The starting design is a nanobody (VHH) modelled against a winged helix-turn-helix transcriptional regulator from Holdemanella. All structures and effects on binding described here are computed predictions, not measurements.

Target sequence: MPNLNYRGTQDGTQDGTQDFDTLIMNMIEENNKISAKIMAEKLGVSLRTVRRLIKENDRIEYVGHGFSGYWKIK

Starting nanobody: EVQLVESGGRLVRTGGSLRLSCAASGSISSIGSMGWFRQAPGKEREVVALINTATGVTWHADFVKGRFTISRDNAKNTVYLQMNSLKPEDTAVYYCAAKMRNIPKQYWGQGTQVTVSS

Modelled complex:
């Protein structure tokens, strides 16, 4: 089995953006009213990072405003 | 410069239990979470569980809730996956991953095989 999305072993790191996007979408599917702050805590990343990942993912949309809104996966 | 070593995978019967371990070493201060992924032959990999290494907050995928539990030994930089009520569909290579806090990068272990027999 090759490493998951990993290319080469010399530096030991791999790009994780796709995995973060998948995790965020899974969390939204569980609870479409989850806050970005809670997602950041579960992922172990900063709130700014989560907000940027969501903004750059064209499959994620926030419907409505404030506390009455919810996330939608297109 | 982070090394992850999984252990604990083996053959078990349906309904059995198993605990996986993943020890992290090296430059671990930049890691924000650790967790488990799995991949069965011919299937896409899927996330199983995560734990925030600072706060201990966890997340588990729906398909394992009530059966698998991620935990961490803060003193040893080790995470565990307790797997109960195992089913044949849990058969897969289980990979430990360590996700960096501030950039979208991660480290992977080499995997440990779990096989659940009827």
């Amino acid at each position: 089995m090759p490493n998951l999305n990993y290319r080469g072993t010399q530096d030991g790191t791999q790009d994780g953006t796709q995995d973060f996007d998948t995790l965020i979408m899974n969390m939204i599917e569980e609870n479409n009213k989850i806050s970005a702050k809670i997602m950041a805590e579960k992922l172990g990343v900063s709130l700014r990072t989560v907000r940027r990942l969501i903004k750059e993912n064209d499959r994620i949309e926030y419907v409505g405003h404030g506390f009455s809104g919810y996330w939608k996966i297109k | 410069e982070v090394q992850l070593v999984e252990s604990g995978g083996r053959l078990v019967r349906t309904g059995g239990s198993l605990r996986l371990s993943c020890a992290a070493s090296g430059s671990i201060s930049s890691i924000g979470s650790m967790g488990w992924f799995r991949q069965a032959p011919g299937k896409e990999r899927e996330v199983v569980a995560l734990i925030n290494t600072a706060t201990g907050v966890t997340w588990h995928a729906d398909f394992v809730k009530g059966r698998f539990t991620i935990s961490r030994d803060n003193a040893k930089n080790t995470v565990y996956l307790q797997m109960n009520s195992l089913k044949p569909e849990d058969t897969a290579v289980y990979y430990c991953a360590a996700k960096m806090r501030n950039i979208p990068k991660q480290y992977w272990g080499q995997g440990t095989q779990v096989t659940v027999s009827s």

Residues are numbered sequentially along each chain, not by an antibody scheme, and belong to the nanobody unless identified as the target's.

The nanobody sits across two target helices. Phe37, Val47, Leu50 and Lys99 cover the target's Asp19, Phe20 and Leu23, while framework Arg45 forms a salt bridge with that aspartate. To one side, CDR2 and Ser33 of CDR1 meet the helix carrying target Glu41, Lys42 and Leu43. To the other, the end of CDR3 runs along a target loop from Gly12 to Gly16. Each design is made from the best one so far, called the parent, and compared with it.

## Design 1: position 57

What happens when Val57 in CDR2 is mutated to Ala?

Prediction: The design ranks far lower than the parent. Val57 rests against target Glu41 and Lys42, whose charged tips sit on nonpolar stems. Alanine probably covers too little of them, though no reliable pose emerges to confirm this.

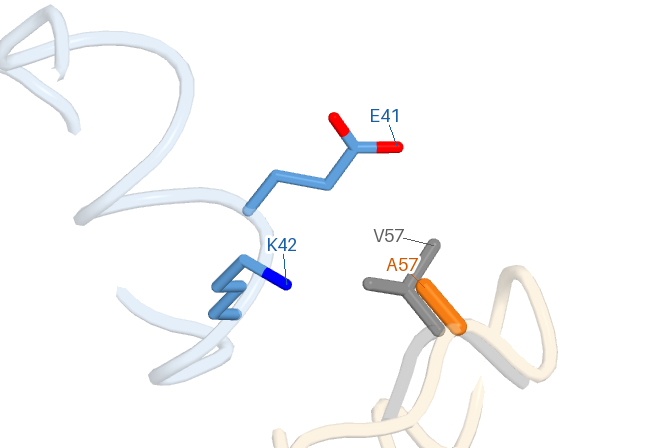
Val57 to Ala beside target Glu41 and Lys42, with the old side chain gray, the new one orange and target residues blue. Here and below, any dashes link polar atoms that lie close in one sampled model; the description keeps to bonds found in a majority of the models.

## Design 2: position 32

How does mutating Gly32 to Leu in CDR1 affect the complex?

Prediction: Binding is expected to be much weaker. Gly32 only grazes target Gly44, and the mutant cannot be placed with confidence. Leucine may crowd this spot or disfavor a backbone shape that glycine allows.

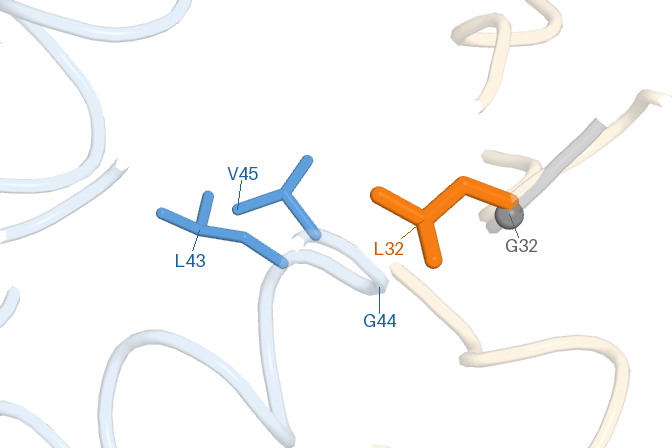
Gly32 to Leu, laid onto the parent's pose, near target Leu43, Gly44 and Val45.

## Design 3: positions 99, 101 and 105

What follows from Lys99 to Phe, Arg101 to Lys and Lys105 to Arg, all in CDR3?

Prediction: This combination ranks lower. Phe99 lies against target Phe20 and Leu23, as the lysine did, and positions 101 and 105 still only brush the target. Elsewhere, Phe37 gains contact with target Leu23 while Trp59 loses it. These exchanges do not clearly explain the decline.

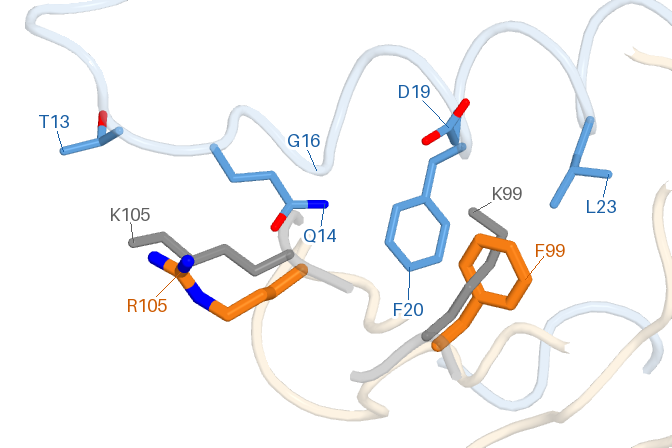
Lys99 to Phe and Lys105 to Arg, with target Gln14, Gly16, Phe20 and Leu23.

## Design 4: positions 53, 99 and 102

What if Lys99 to Phe comes with Thr53 to Pro and Asn102 to Gly?

Prediction: The nanobody is predicted to bind far worse, and its pose is uncertain. Of the original residues, only Lys99 steadily touches the target. Proline restricts a backbone and glycine loosens it, so altered loop shapes may contribute.

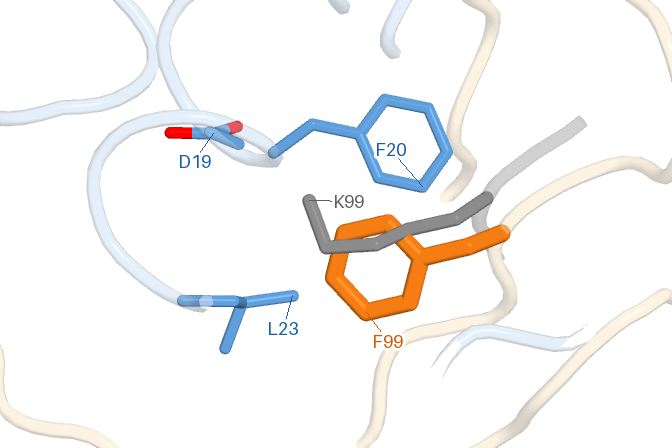
Lys99 to Phe near target Asp19, Phe20 and Leu23.

## Design 5: position 105

What does Lys105 to Arg do by itself?

Prediction: It ranks far higher, and this design becomes the parent. Where lysine skimmed the target loop, arginine hydrogen-bonds to the backbone and side chain of target Thr13 and lies along Thr13, Gln14 and Asp15. Its flat guanidinium group, rich in hydrogen-bond donors, plausibly suits this polar stretch. The decline in Design 3 therefore seems to depend on the accompanying mutations.

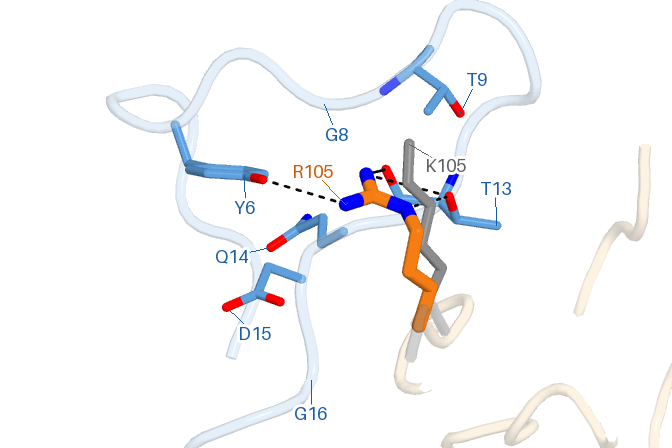
Lys105 to Arg with target loop residues including Thr13, Gln14 and Asp15.

## Design 6: position 106

With Arg105 carried forward, what is the effect of Gln106 to Ile?

Prediction: A much weaker binder is expected, with no dependable pose. In the parent, Gln106 pairs its backbone with that of target Gln14, touches Gly16 and hydrogen-bonds to Asp19. An isoleucine side chain cannot bond to the aspartate, and in this setting apparently nothing compensates.

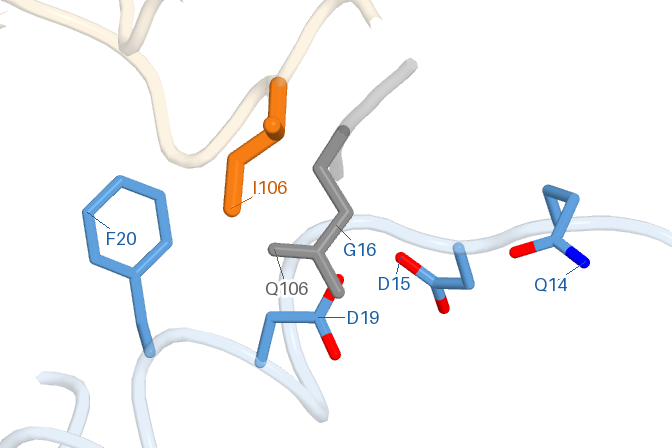
Gln106 to Ile beside target Gln14, Gly16, Asp19 and Phe20.

## Design 7: positions 57, 99 and 105

How do Val57 to Ile, Lys99 to Phe and Arg105 to Lys fare together?

Prediction: They rank far below the parent. Returning to lysine undoes the mutation that engaged target Thr13, while the other mutations add bulk beside target Glu41 and Phe20. Without a trustworthy pose or separate tests, their shares are unclear.

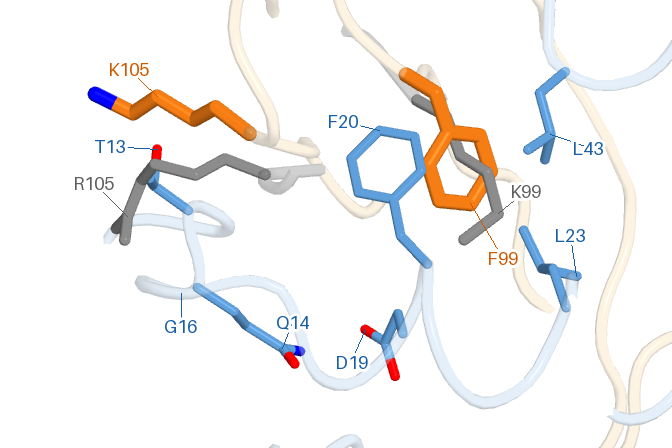
Arg105 to Lys and Lys99 to Phe, with target Thr13, Gln14, Phe20 and Leu23.

## Design 8: positions 55, 104 and 105

What comes of Thr55 to Val, Pro104 to Glu and Arg105 to His?

Prediction: Modelled binding is far worse, and the placement is unresolved. Thr55 hardly meets target Glu41, but Pro104 nestles against target Phe20 and Leu53, an unpromising site for a charged glutamate. Histidine may also fall short of arginine's reach to target Thr13.

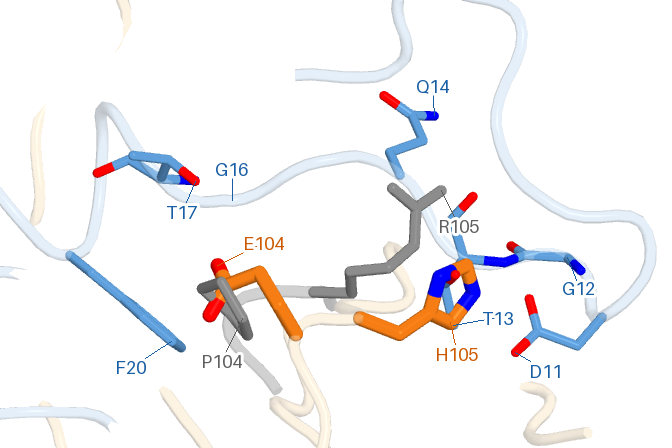
Arg105 to His and Pro104 to Glu, laid onto the parent's pose, near target Thr13, Gly16 and Phe20.

## Design 9: positions 57, 58 and 105

Where do Val57 to Tyr, Thr58 to Gln and Arg105 to Asn leave the design?

Prediction: It ranks much lower and has no convincing pose. Tyrosine may be too large for valine's place against target Glu41 and Lys42, and asparagine too short to follow the target loop. Thr58 had little contact to lose.

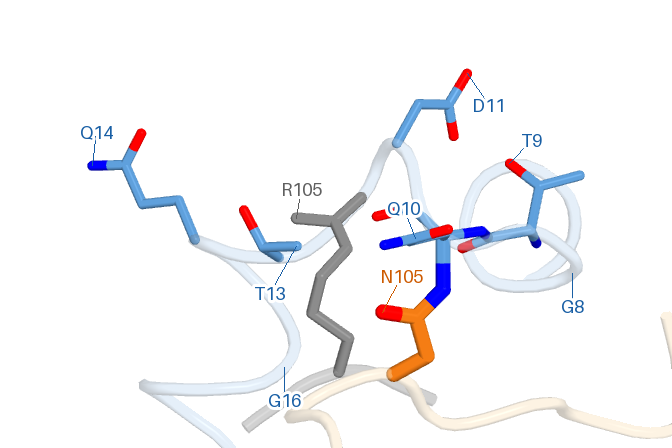
Arg105 to Asn with target Thr13, Gln14 and neighboring loop residues.

## Design 10: position 106

How does the parent respond to Gln106 to Leu?

Prediction: The mutant is predicted to bind much worse. As with isoleucine, no reliable pose is found. Both results suggest that giving up the hydrogen bond to target Asp19 is costly when the rest of CDR3 stays unchanged.

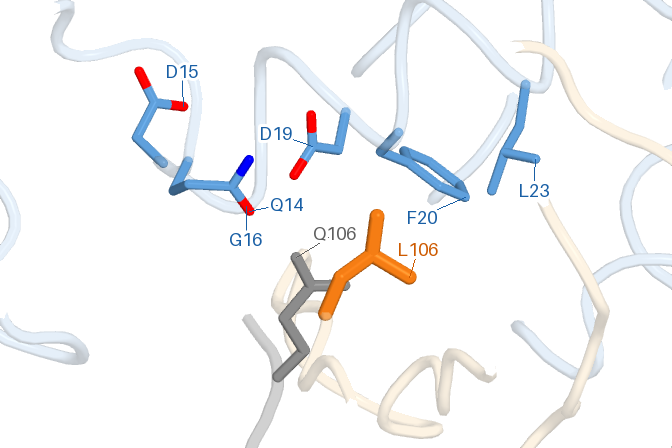
Gln106 to Leu near target Gln14, Gly16, Asp19 and Phe20.

## Design 11: positions 104, 105 and 107

What happens with Pro104 to Ala, Arg105 to Ser and Tyr107 to Trp?

Prediction: The design ranks far lower, and its pose shifts. Ala104 still touches target Phe20 and Leu53 but loses the backbone hydrogen bond to Gly16. Ser105 gives up the bonds to target Thr13, and Trp107 lacks tyrosine's contact with target Gly12 and Thr13. Together they appear to detach CDR3 from much of the target loop.

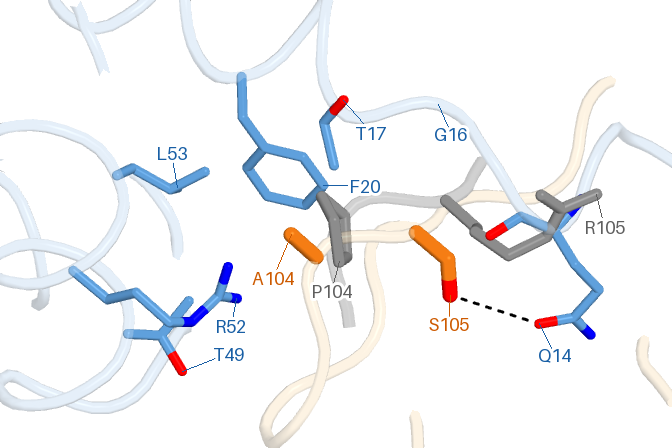
Pro104 to Ala and Arg105 to Ser, with target Gln14, Gly16, Phe20 and Leu53.

## Design 12: position 104

What does Pro104 to Leu do alone?

Prediction: This is expected to be a far weaker binder. Leucine keeps proline's contact with target Phe20 and Leu53, but the backbone bond to target Gly16 disappears, as does that between Arg101 and target Ser46. Proline's rigid ring may help hold this parent's CDR3 in position.

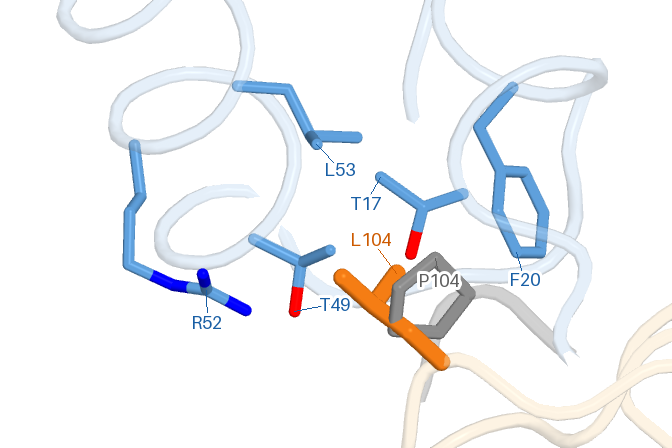
Pro104 to Leu among target Thr17, Phe20 and Leu53.

## Design 13: positions 99, 104 and 105

What if Pro104 to Leu is joined by Lys99 to Leu and Arg105 to Lys?

Prediction: The trio ranks much lower than the parent. In a shifted pose, Leu99 still meets target Phe20, and Leu104 keeps the bond to target Gly16 while adding contact with Thr17. Lys105 touches target Thr13 without arginine's hydrogen bonds. That loss may contribute, although Leu104 alone is already unfavorable.

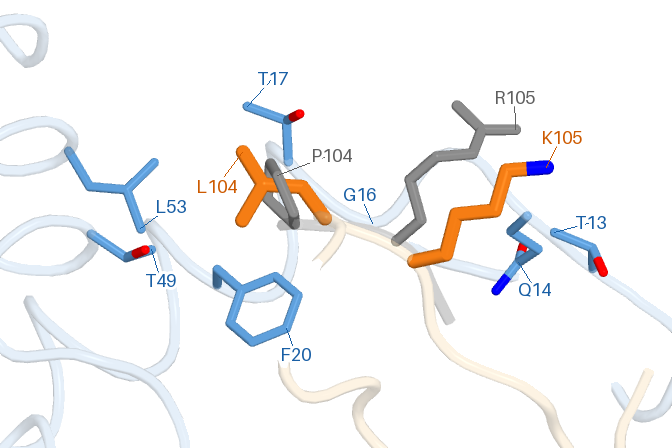
Pro104 to Leu and Arg105 to Lys, with target Thr13, Gly16, Thr17 and Phe20.

## Design 14: positions 101, 106 and 107

How do Arg101 to Lys, Gln106 to Asp and Tyr107 to Leu affect the interface?

Prediction: Much worse binding is predicted. The nanobody shifts, Lys101 loses the backbone bond to target Ser46, and Leu107 leaves target Gly12 and Thr13. Asp106 touches target Gly16 and Phe20 but bonds to neither Gln14 nor Asp19. Repulsion between the two aspartates is one plausible cause.

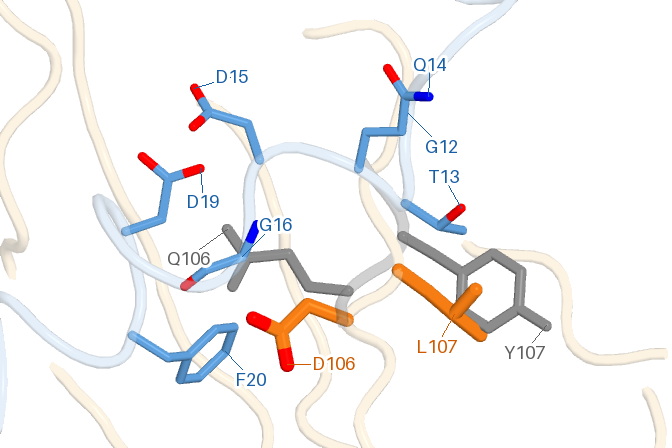
Gln106 to Asp and Tyr107 to Leu, with target Gly12, Thr13, Asp19 and Phe20.

## Design 15: positions 99, 104 and 106

What follows from combining Lys99 to Leu, Pro104 to Leu and Gln106 to Ile?

Prediction: The design ranks higher and becomes the parent, carrying all three mutations forward with Arg105. The pose shifts, and each new side chain meets target Phe20. Leu99 also reaches target Leu43. Leu104 adds target Thr17 while keeping Leu53 and the backbone bond to Gly16. Ile106 trades glutamine's hydrogen bonds for packing against target Asp19 and Phe20.

Leu104 and Ile106 each rank far lower alone, so the gain seems cooperative. A nonpolar cluster around the target's phenyl ring may repay the lost polar contacts only when it is complete.

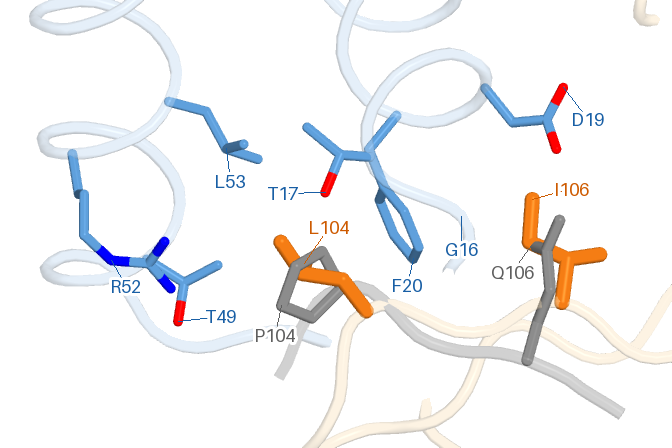
Pro104 to Leu and Gln106 to Ile, with target Thr17, Asp19, Phe20 and Leu53.

## Design 16: position 33

On this parent, what is the effect of Ser33 to Gln in CDR1?

Prediction: The result is a far weaker predicted binder. Ser33 hydrogen-bonds to the backbone of target Leu43. Glutamine is also polar but may be too long for so close an approach, though the pose is too uncertain to tell.

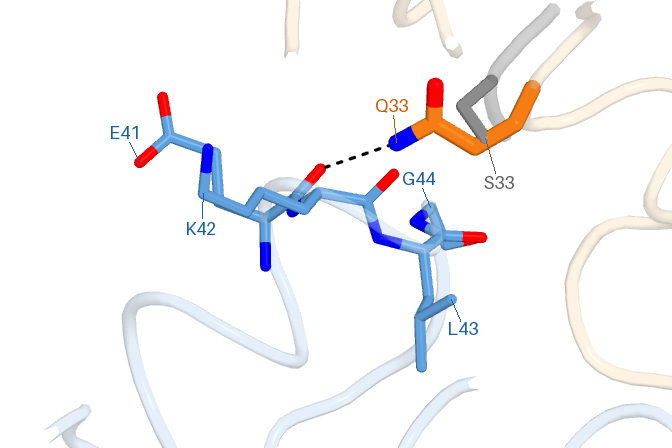
Ser33 to Gln beside target Glu41, Lys42, Leu43 and Gly44.

## Design 17: position 102

How does Asn102 to Arg in CDR3 fare?

Prediction: It ranks about level with the parent and is not kept. Neither side chain makes lasting contact with the target. Arg105 and Tyr107 pick up contact with target Thr13 and Gly12 respectively, without evident benefit.

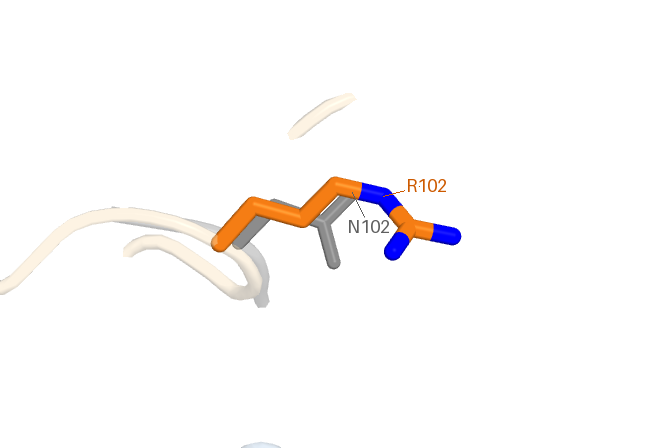
Asn102 to Arg, with no target residue near enough to draw.

## Design 18: positions 59, 99 and 105

What comes of Trp59 to Ile, Leu99 to Arg and Arg105 to Tyr?

Prediction: The design is expected to bind far worse and cannot be reliably placed. Trp59 spans target Met27, Glu30 and Lys42 and hydrogen-bonds to the glutamate, whereas isoleucine has neither its breadth nor its ring NH. Arg99 brings charge back beside target Phe20 and Leu43. Either could be costly, and tyrosine may be too, although Arg105 only skims the target in this parent.

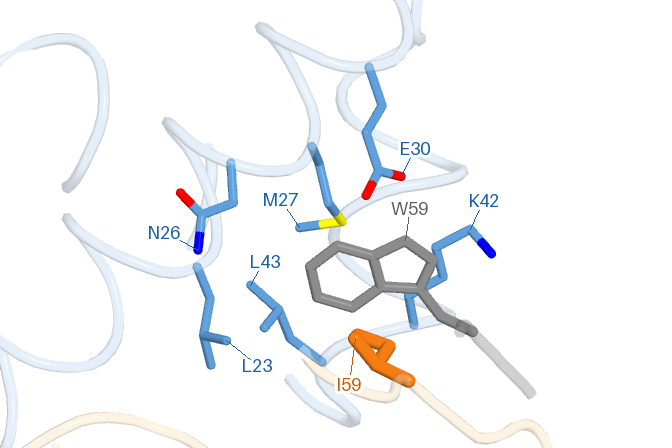
Trp59 to Ile among target Met27, Glu30 and Lys42.

## Design 19: position 53

What does Thr53 to Val in CDR2 do?

Prediction: Predicted binding is essentially unchanged, and the parent stays. Neither residue steadily touches the target, and valine's similar branched shape probably leaves CDR2 undisturbed.

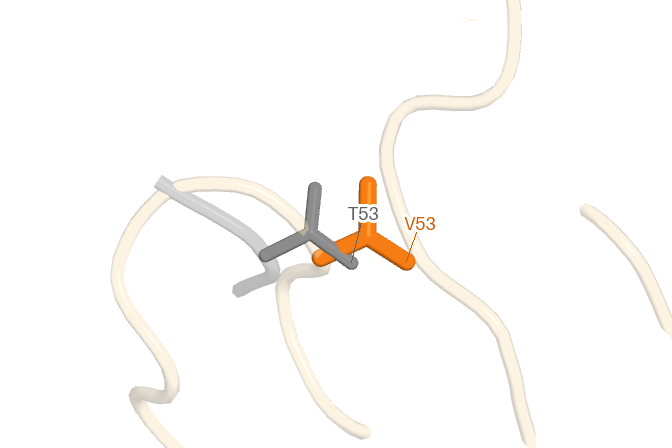
Thr53 to Val, with no target residue close enough to show.

## The resulting design

Design 15 is the best overall, ranking far above the start with a confidently predicted interface. It carries Lys99 to Leu, Pro104 to Leu, Lys105 to Arg and Gln106 to Ile, all in CDR3.

Final nanobody: EVQLVESGGRLVRTGGSLRLSCAASGSISSIGSMGWFRQAPGKEREVVALINTATGVTWHADFVKGRFTISRDNAKNTVYLQMNSLKPEDTAVYYCAALMRNILRIYWGQGTQVTVSS

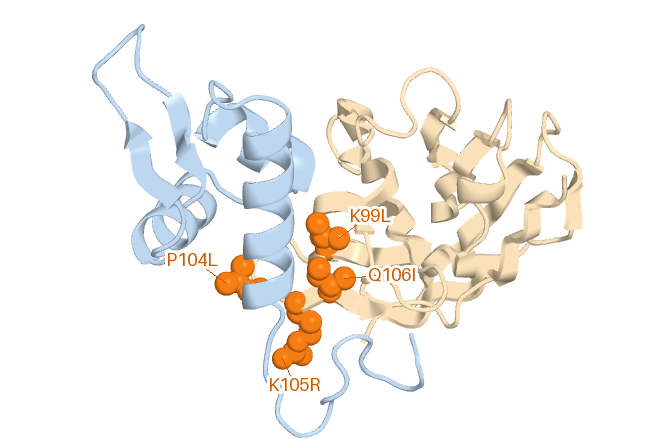
The whole final complex, with the target pale blue, the nanobody pale orange and side chains that differ from the start as orange spheres.

## What this target wants

The predictions favor aliphatic side chains gathered around target Phe20: Leu99, Leu104 and Ile106, introduced together, with the backbone at 104 bonded to target Gly16. They also favor arginine at 105. Every design that replaces it ranks far lower, though always with other mutations present, and its light contact in the final pose leaves its role there uncertain.

Beyond CDR3, the favored interface keeps a small hydrogen-bonding serine at 33 for the backbone of target Leu43, a compact valine at 57 against target Glu41, and a broad tryptophan at 59 across target Met27, Glu30 and Lys42. Asn52 and Thr55 hydrogen-bond to target Glu41. In the framework, Phe37 and Val47 cover target Leu23, and Arg45 pairs with target Asp19. Positions 53 and 102 lie off the interface and tolerate valine and arginine respectively.

The predictions argue against added bulk at 32 or 33, shrinking Val57, and placing a large aliphatic residue at 104 or 106 without its partners. Less directly, since the evidence comes from combined mutations, they favor keeping acidic side chains at 104 and 106 out of the patch around target Asp19 and Phe20.